# Reshaping a minibinder against an Asp23/Gls24 family protein

The target is an Asp23/Gls24 family envelope stress response protein from the Terrabacteria group.

Target sequence: MVIAPRVLEVITGIAAAKVDGVHSLQNKRVADSWSKTSLNKGVYLETDDEGQVTADIYVYLEYGVNVPAVSMDIQRAVKTAVYNYAEVQVAAVNIHVS

Starting binder sequence: PPFADNATVSLDGDILTAKYKDDNGNFVTVEFDVKNQEASGRRAKEEGSDDPEPIDVLADITPRGILLIIDEDADITLIKLPEDIKAKIFQ

Predicted starting complex, target first:
Amino acid sequence: MVIAPRVLEVITGIAAAKVDGVHSLQNKRVADSWSKTSLNKGVYLETDDEGQVTADIYVYLEYGVNVPAVSMDIQRAVKTAVYNYAEVQVAAVNIHVS
Amino acid sequence: PPFADNATVSLDGDILTAKYKDDNGNFVTVEFDVKNQEASGRRAKEEGSDDPEPIDVLADITPRGILLIIDEDADITLIKLPEDIKAKIFQ
Repeated sequence: MVIAPRVLEVITGIAAAKVDGVHSLQNKRVADSWSKTSLNKGVYLETDDEGQVTADIYVYLEYGVNVPAVSMDIQRAVKTAVYNYAEVQVAAVNIHVS
Repeated sequence: PPFADNATVSLDGDILTAKYKDDNGNFVTVEFDVKNQEASGRRAKEEGSDDPEPIDVLADITPRGILLIIDEDADITLIKLPEDIKAKIFQ
């Protein structure tokens, strides 16, 4: 049984949004708002032919945070959550700060 | 990783039913149609309520159990599958 991509996106979004220093997640494009709910907003997952998962996450950070440190915290939280809940290894987590 | 405490799980045909008590003491029932991969949920303050509130849920079956997300809680719960039910679902 294969876990739905939307479920993986929602796990990722919940994990990212809970990281200290993250203000909110925002879609890459305004048009994406029709297809993404609040829980998977700003999260873009791709799975290659070999099953490797890559995440692109679009975030606003709180004013004055250490951007590299918060970005690393997001990467760690997402990889941990996706593995802990879905037993899926995320090969790369790319953080796009707005 | 939050596994639900004292969850019960049953399978009747294609419908997997899970019942557990959430962290606020509310009683949650989730029905997951394994054939169509569709889930619905209800939540009540009292066990066995005849008027539970429908809730928006997202659910999937994983090797670790039922992965459940309640939209308004923005949180993730795992519900452990009994081994006999796991064997039926995963063959």

Every structure and binding outcome described here is computed, and none has been measured.

## The binder's sheet and its neighboring loops

The first candidate has arginine in place of Leu58 and isoleucine in place of Arg64, and is predicted to bind far worse than its parent, the starting design. In the parent, Leu58 on strand 6 rests against the target's helical Val7 and Val10, while Arg64, in a loop, hydrogen-bonds to the target's Asn84 backbone and touches its Glu87. The candidate has no reliable pose. Putting charge on a greasy patch and removing a hydrogen-bond donor could each be costly.

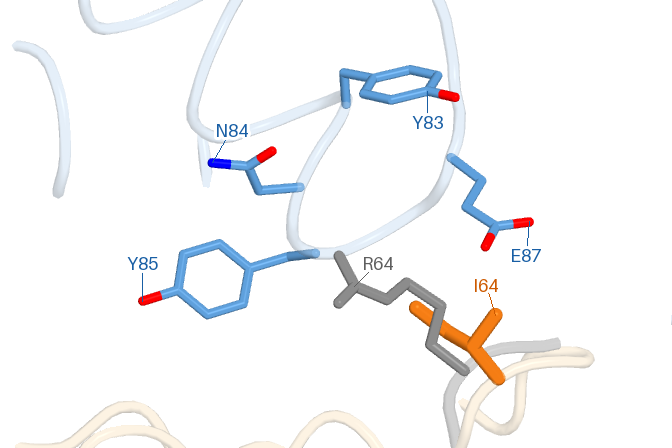
Isoleucine in place of Arg64, overlaid on the parent's pose near target Asn84, Tyr85 and Glu87, with the old side chain gray, the new one orange and target residues blue. Only one of the repeated predictions is pictured each time, with dashes for its possible hydrogen bonds; only those that persist from model to model count as bonds in the text.

With phenylalanine in place of Ile76 and leucine in place of Phe90, predicted binding is worse. On strand 8, Phe76 meets the same target residues as the isoleucine: Ile11, Ile14 and Tyr85. Leu90, in the binder's helix, presses on the target's Met1, which Phe90 only grazed, but binder Asp60 loses the target's Ile3. These small changes do not clearly explain the decline.

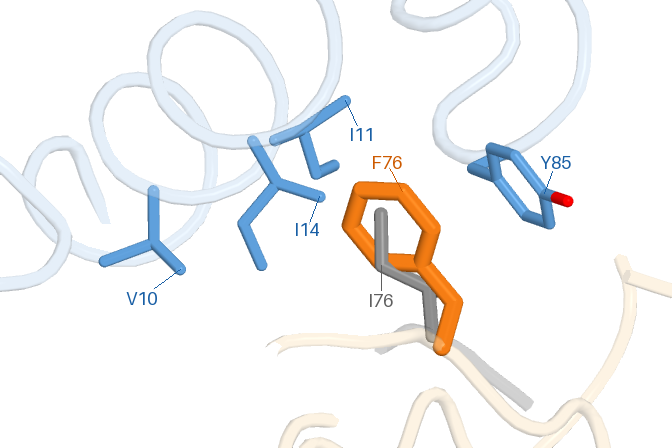
Phenylalanine in place of Ile76, with target Val10, Ile11, Ile14 and Tyr85.

Glutamate in place of both Pro2 and Asp60 leaves predicted binding about the same. Glu60 keeps the aspartate's hydrogen bond to the target's Ala4 backbone and its contacts with Ile3 and Val7, so a longer acid seems to serve here. Glu2 only brushes the target's Tyr85, where the proline packed, and binder Arg64 lets go of Glu87. The parent stays.

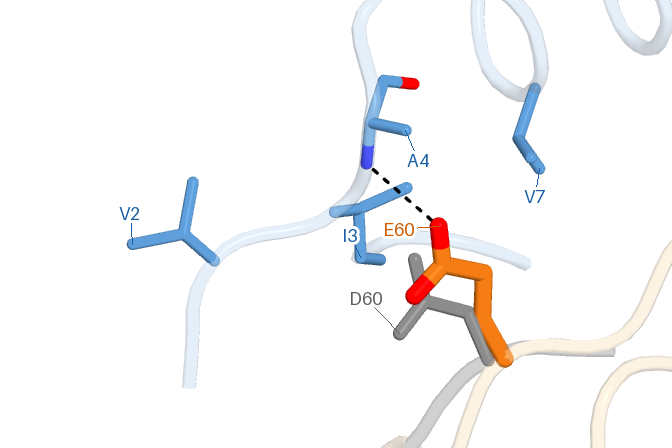
Glutamate in place of Asp60, with target Val2, Ile3, Ala4 and Val7.

Next come alanine in place of Leu58 and histidine in place of Pro63, a pair predicted to bind much worse. No dependable pose emerges. Alanine is probably too short to cover the target's Val7 and Val10. Pro63 scarcely reaches the target's Glu87, but its rigid ring may shape the loop that carries Arg64.

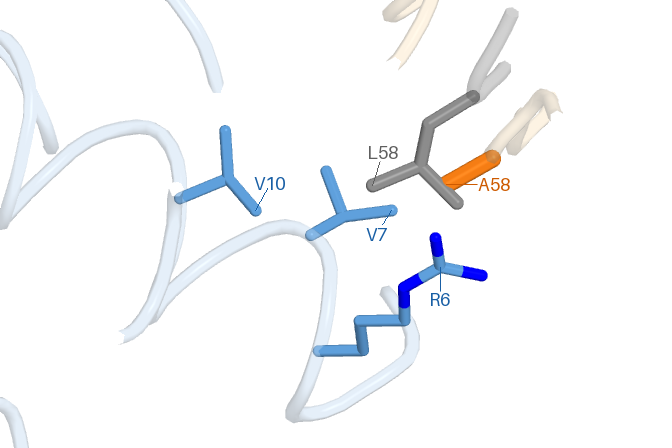
Alanine in place of Leu58, with target Arg6, Val7 and Val10.

Isoleucine in place of Leu67, together with valine in place of Ile69, makes little difference to predicted binding. On strand 7, Ile67 keeps the target's Ile11 and trades Tyr85 for Val7 and Ala86, while Val69 still meets Val10. Binder Pro2 slips off Tyr85. This hydrophobic surface appears to tolerate modest reshaping, but the parent is retained.

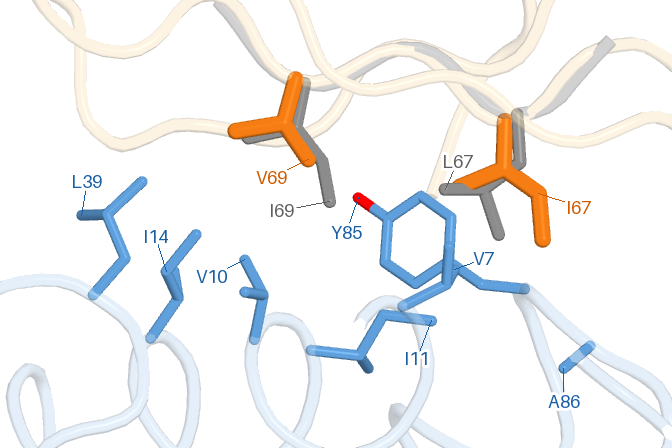
Isoleucine in place of Leu67 and valine in place of Ile69, with target Val7, Val10, Ile11, Tyr85 and Ala86.

A candidate with tryptophan in place of Pro2 and tyrosine in place of Arg64 is predicted to bind far worse. The model cannot place it with confidence. The rings may crowd the region where the proline met the target's Tyr85 and the arginine reached Asn84 and Glu87, and tyrosine offers that glutamate no positive charge.

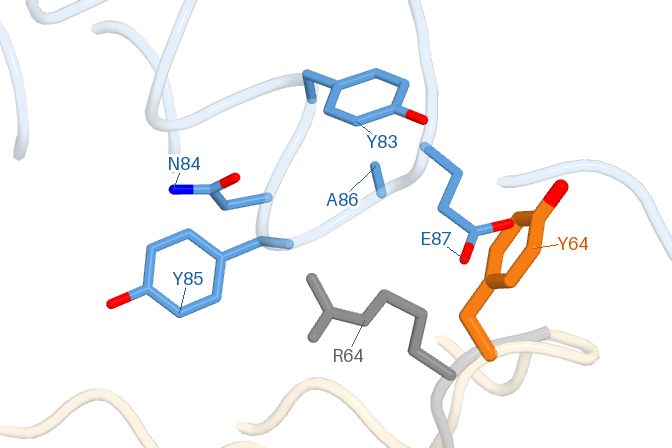
Tyrosine in place of Arg64, overlaid on the parent's pose near target Asn84, Tyr85 and Glu87.

Predicted binding also falls sharply with phenylalanine in place of Leu58 and alanine in place of Arg64. Again the pose is uncertain. Phenylalanine is hydrophobic but may fit the target's Val7 and Val10 poorly, and alanine's side chain cannot hydrogen-bond to Asn84. Both positions look sensitive, although neither has been changed alone.

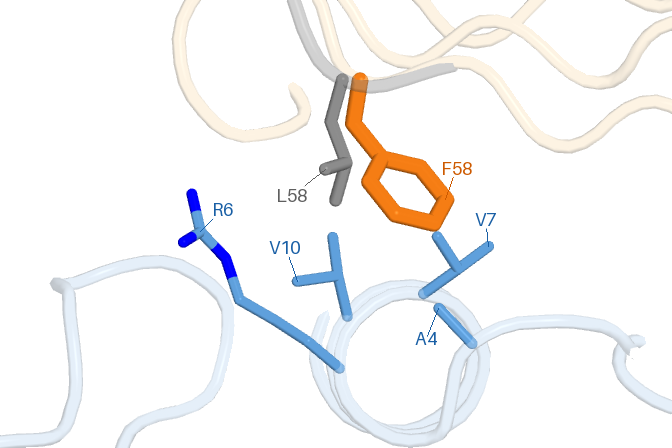
Phenylalanine in place of Leu58, overlaid on the parent's pose near target Arg6, Val7 and Val10.

With glutamate in place of Asp5 and methionine in place of Ile69, the binder is predicted to bind far better. Loop position 5 has no lasting target contact before or after, and Met69 meets the target's Val10 just as the isoleucine did. The larger change is a shift in pose: binder Phe32 gains the target's Ile3 and Ala4, and binder Gln37 gains Ile3, while Leu58 leaves the valines and Pro2 leaves Tyr85.

Flexible methionine may permit this new seating, but the two replacements cannot be separated. Both are carried forward, and this candidate becomes the parent.

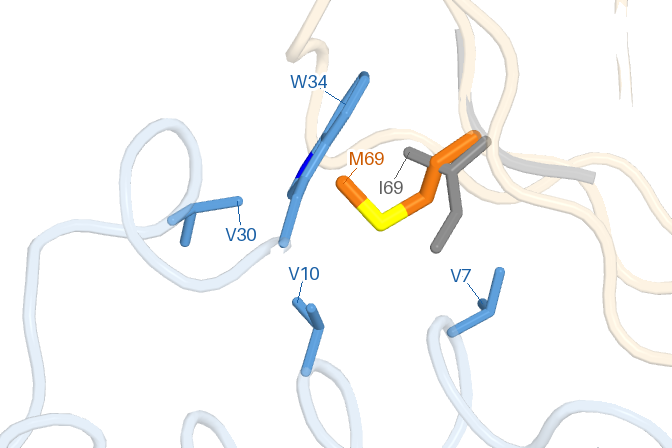
Methionine in place of Ile69, with the old binder overlaid on the new pose near target Val7, Val10, Val30 and Trp34.

Methionine in place of both Leu67 and Leu78 is predicted to bind worse than this new parent. Met67 keeps the target's Val7, Leu8 and Tyr85 and adds Ala86, while Met78, on strand 8, loses the leucine's faint touch on Tyr85. Binder Arg64 exchanges its backbone bond with Ala86 for a bond to the Tyr85 backbone. Binder Asp56 and Leu58 also reach the target's Lys36 and Leu39, so added contacts do not guarantee a better prediction.

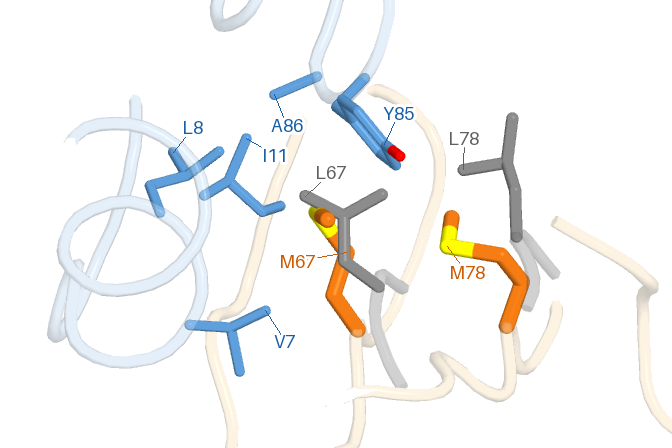
Methionine in place of Leu67 and Leu78, with target Val7, Leu8, Ile11, Tyr85 and Ala86.

## Around the target's N-terminus and first helix

Glutamate in place of Ala59 and phenylalanine in place of Leu68 give much worse predicted binding. Ala59 lightly touches the target's Ile3, Ala4 and Val7, whereas Glu59 grazes only Val7, as position 68 does before and after. Binder Phe32 loses Ile3 and Ala4, and Asp60 loses its packing on Ala4. Added bulk or charge may dislodge this nonpolar stretch of the target.

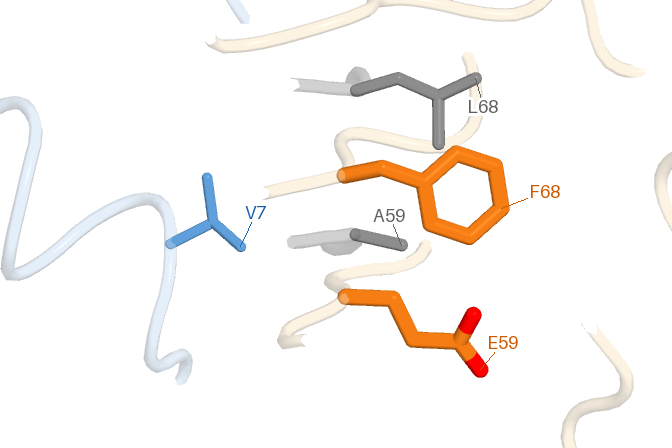
Glutamate in place of Ala59 and phenylalanine in place of Leu68, with target Val7.

The candidate with asparagine in place of Asp56 and tryptophan in place of Asp60 is predicted to bind far worse. Loop position 56 has no steady contact in either form. Asp60, however, hydrogen-bonds to the backbone of the target's Arg6, Val7 and Leu8, as acids often do when capping the start of a helix. Trp60 merely packs against Met1, Ile3 and Val7. The pose moves, and binder Phe32 and Gln37 lose Ile3. Loss of the cap is a plausible cause.

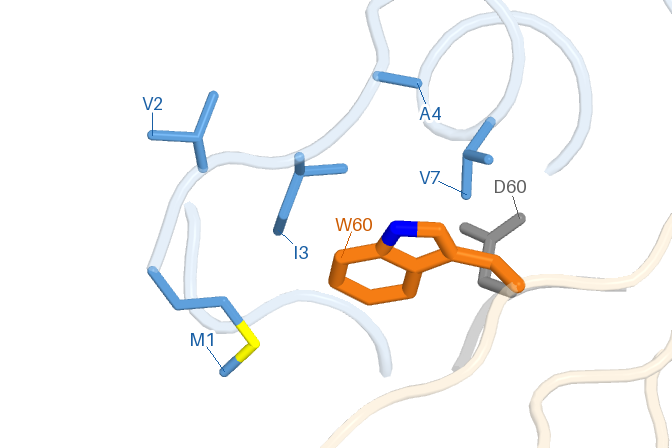
Tryptophan in place of Asp60, with the old binder overlaid on the new pose near target Met1, Ile3, Ala4 and Val7.

For valine in place of Ile61 and leucine in place of Phe90, the prediction is worse binding. Ile61 packs against the target's Ile3 and shares a backbone hydrogen bond with it, but Val61 only skims Met1. Leu90 keeps Met1 and loses Ile3. The binder shifts, regaining Leu58's contacts with the valines while Phe32 and Gln37 lose Ile3. The smaller side chains may hold the target's N-terminus less well.

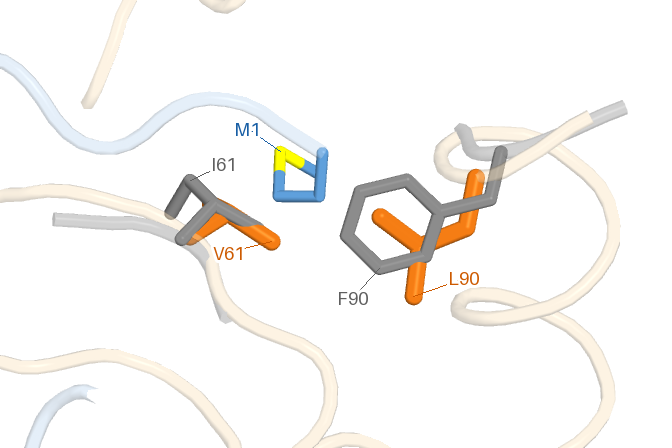
Valine in place of Ile61 and leucine in place of Phe90, with the old binder overlaid on the new pose near target Met1.

Tyrosine in place of Pro1 and glycine in place of Ala59 make predicted binding far worse. Tyr1 lies against the target's Tyr85, as the proline did. Gly59 retains only a light touch on Val7, and in the shifted pose binder Phe32 loses Ile3 and Ala4. Glycine may loosen strand 6. With the glutamate result, this suggests that alanine suits position 59, though neither test isolates it.

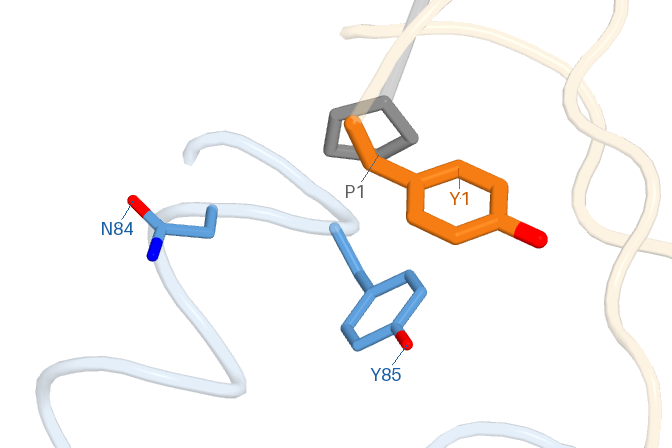
Tyrosine in place of Pro1, with target Asn84 and Tyr85.

## Strand 7 and the target's Tyr85 to Glu87 region

Phenylalanine in place of Leu68 returns, now with leucine in place of Asp71, and is predicted to bind much worse. Phe68 packs against the target's Val7, Ile11 and Tyr85, where the leucine barely reached Val7. Position 71 stays out of steady contact. As the pose shifts, binder Phe32 and Gln37 lose Ile3, while Val34 finds Met1, Gln37 bonds to the Val2 backbone and Leu58 finds Val10. The contacts alone do not account for so large a drop.

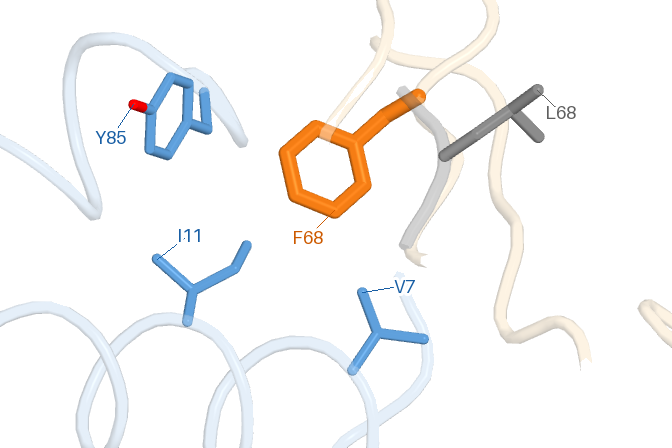
Phenylalanine in place of Leu68, with the old binder overlaid on the new pose near target Val7, Ile11 and Tyr85.

Predicted binding is far worse with histidine in place of Arg64 and isoleucine in place of Leu68. The parent's arginine forms a salt bridge with the target's Glu87 and hydrogen-bonds to the backbone at Asn84 and Ala86. Histidine, shorter and mostly uncharged, keeps only packing and a hydrogen bond with Glu87. Ile68 makes no lasting contact, and the pose moves. The thinner polar network probably contributes.

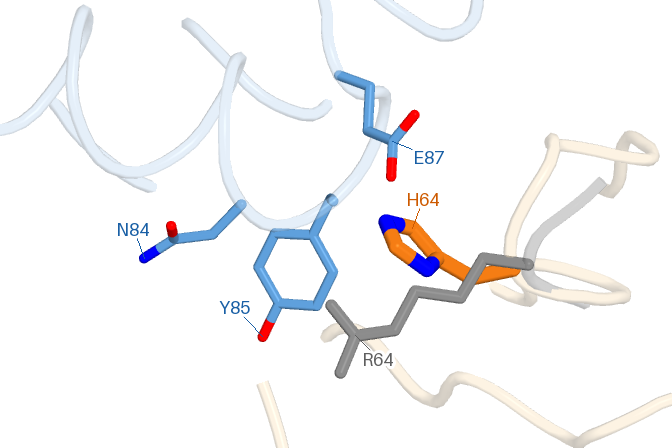
Histidine in place of Arg64, with the old binder overlaid on the new pose near target Asn84, Tyr85 and Glu87.

A candidate with asparagine in place of Pro2 and arginine in place of Ile66 is predicted to bind better. Neither old residue holds a steady contact. Asn2 brushes the target's Tyr85, and Arg66, on strand 7, forms a salt bridge with Glu87. The pose shifts: binder Phe32 and Gln37 give up Ile3, Val34 meets Met1, Gln37 bonds to the Val2 backbone and Leu58 returns to Val10.

The same shifts in contact accompanied a large drop with Phe68 and Leu71, so the new charge pair is the likelier explanation, although Asn2 may contribute. Both replacements are kept.

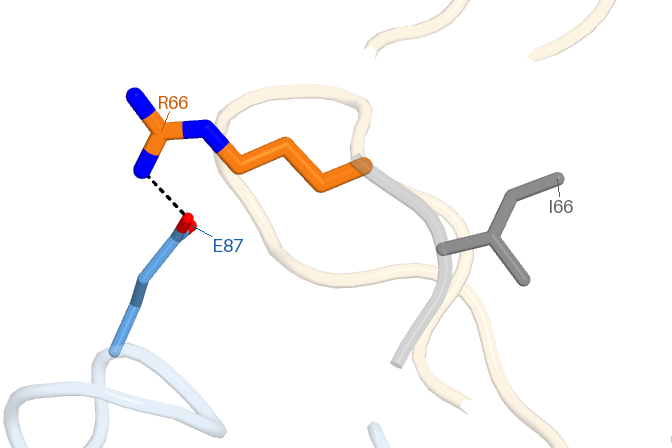
Arginine in place of Ile66, with the old binder overlaid on the new pose near target Glu87.

## The interface as a whole

This last candidate is the best overall. It carries Asn2, Glu5, Arg66 and Met69, has a confidently modelled interface and is predicted to bind far better than the starting design.

Final binder sequence: PNFAENATVSLDGDILTAKYKDDNGNFVTVEFDVKNQEASGRRAKEEGSDDPEPIDVLADITPRGRLLMIDEDADITLIKLPEDIKAKIFQ

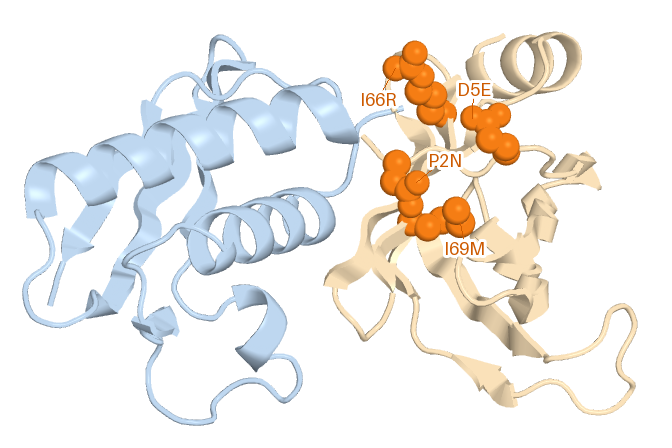
The whole final complex, with the target pale blue, the binder pale orange and side chains that differ from the start as orange spheres.

The predictions favor hydrophobic side chains over the target's Val10, Ile11, Ile14 and Tyr85. In the final pose, binder Leu58, Leu68, Ile70, Ala74, Ile76 and Leu78 cover this surface, with Pro1 also on Tyr85. Met69 is no longer among the main contacts, a reminder that replacements can change which residues face the target.

Polar anchors flank that patch. At the target's N-terminus, the predictions favor an acid at binder position 60 to hydrogen-bond to the backbone, supported by Gln37 and by packing from Val34 and Ile61. Near the target's Glu87, they favor arginine at positions 64 and 66, with Thr62 adding a hydrogen bond.

The changes to avoid are tryptophan at 60, aromatic rings at 68 or 76, smaller residues at 61 or 90, and the replacements tried for Leu58, Ala59 and Arg64. Each appeared only in candidates predicted to bind worse, but always alongside another replacement, so these cautions remain inferences.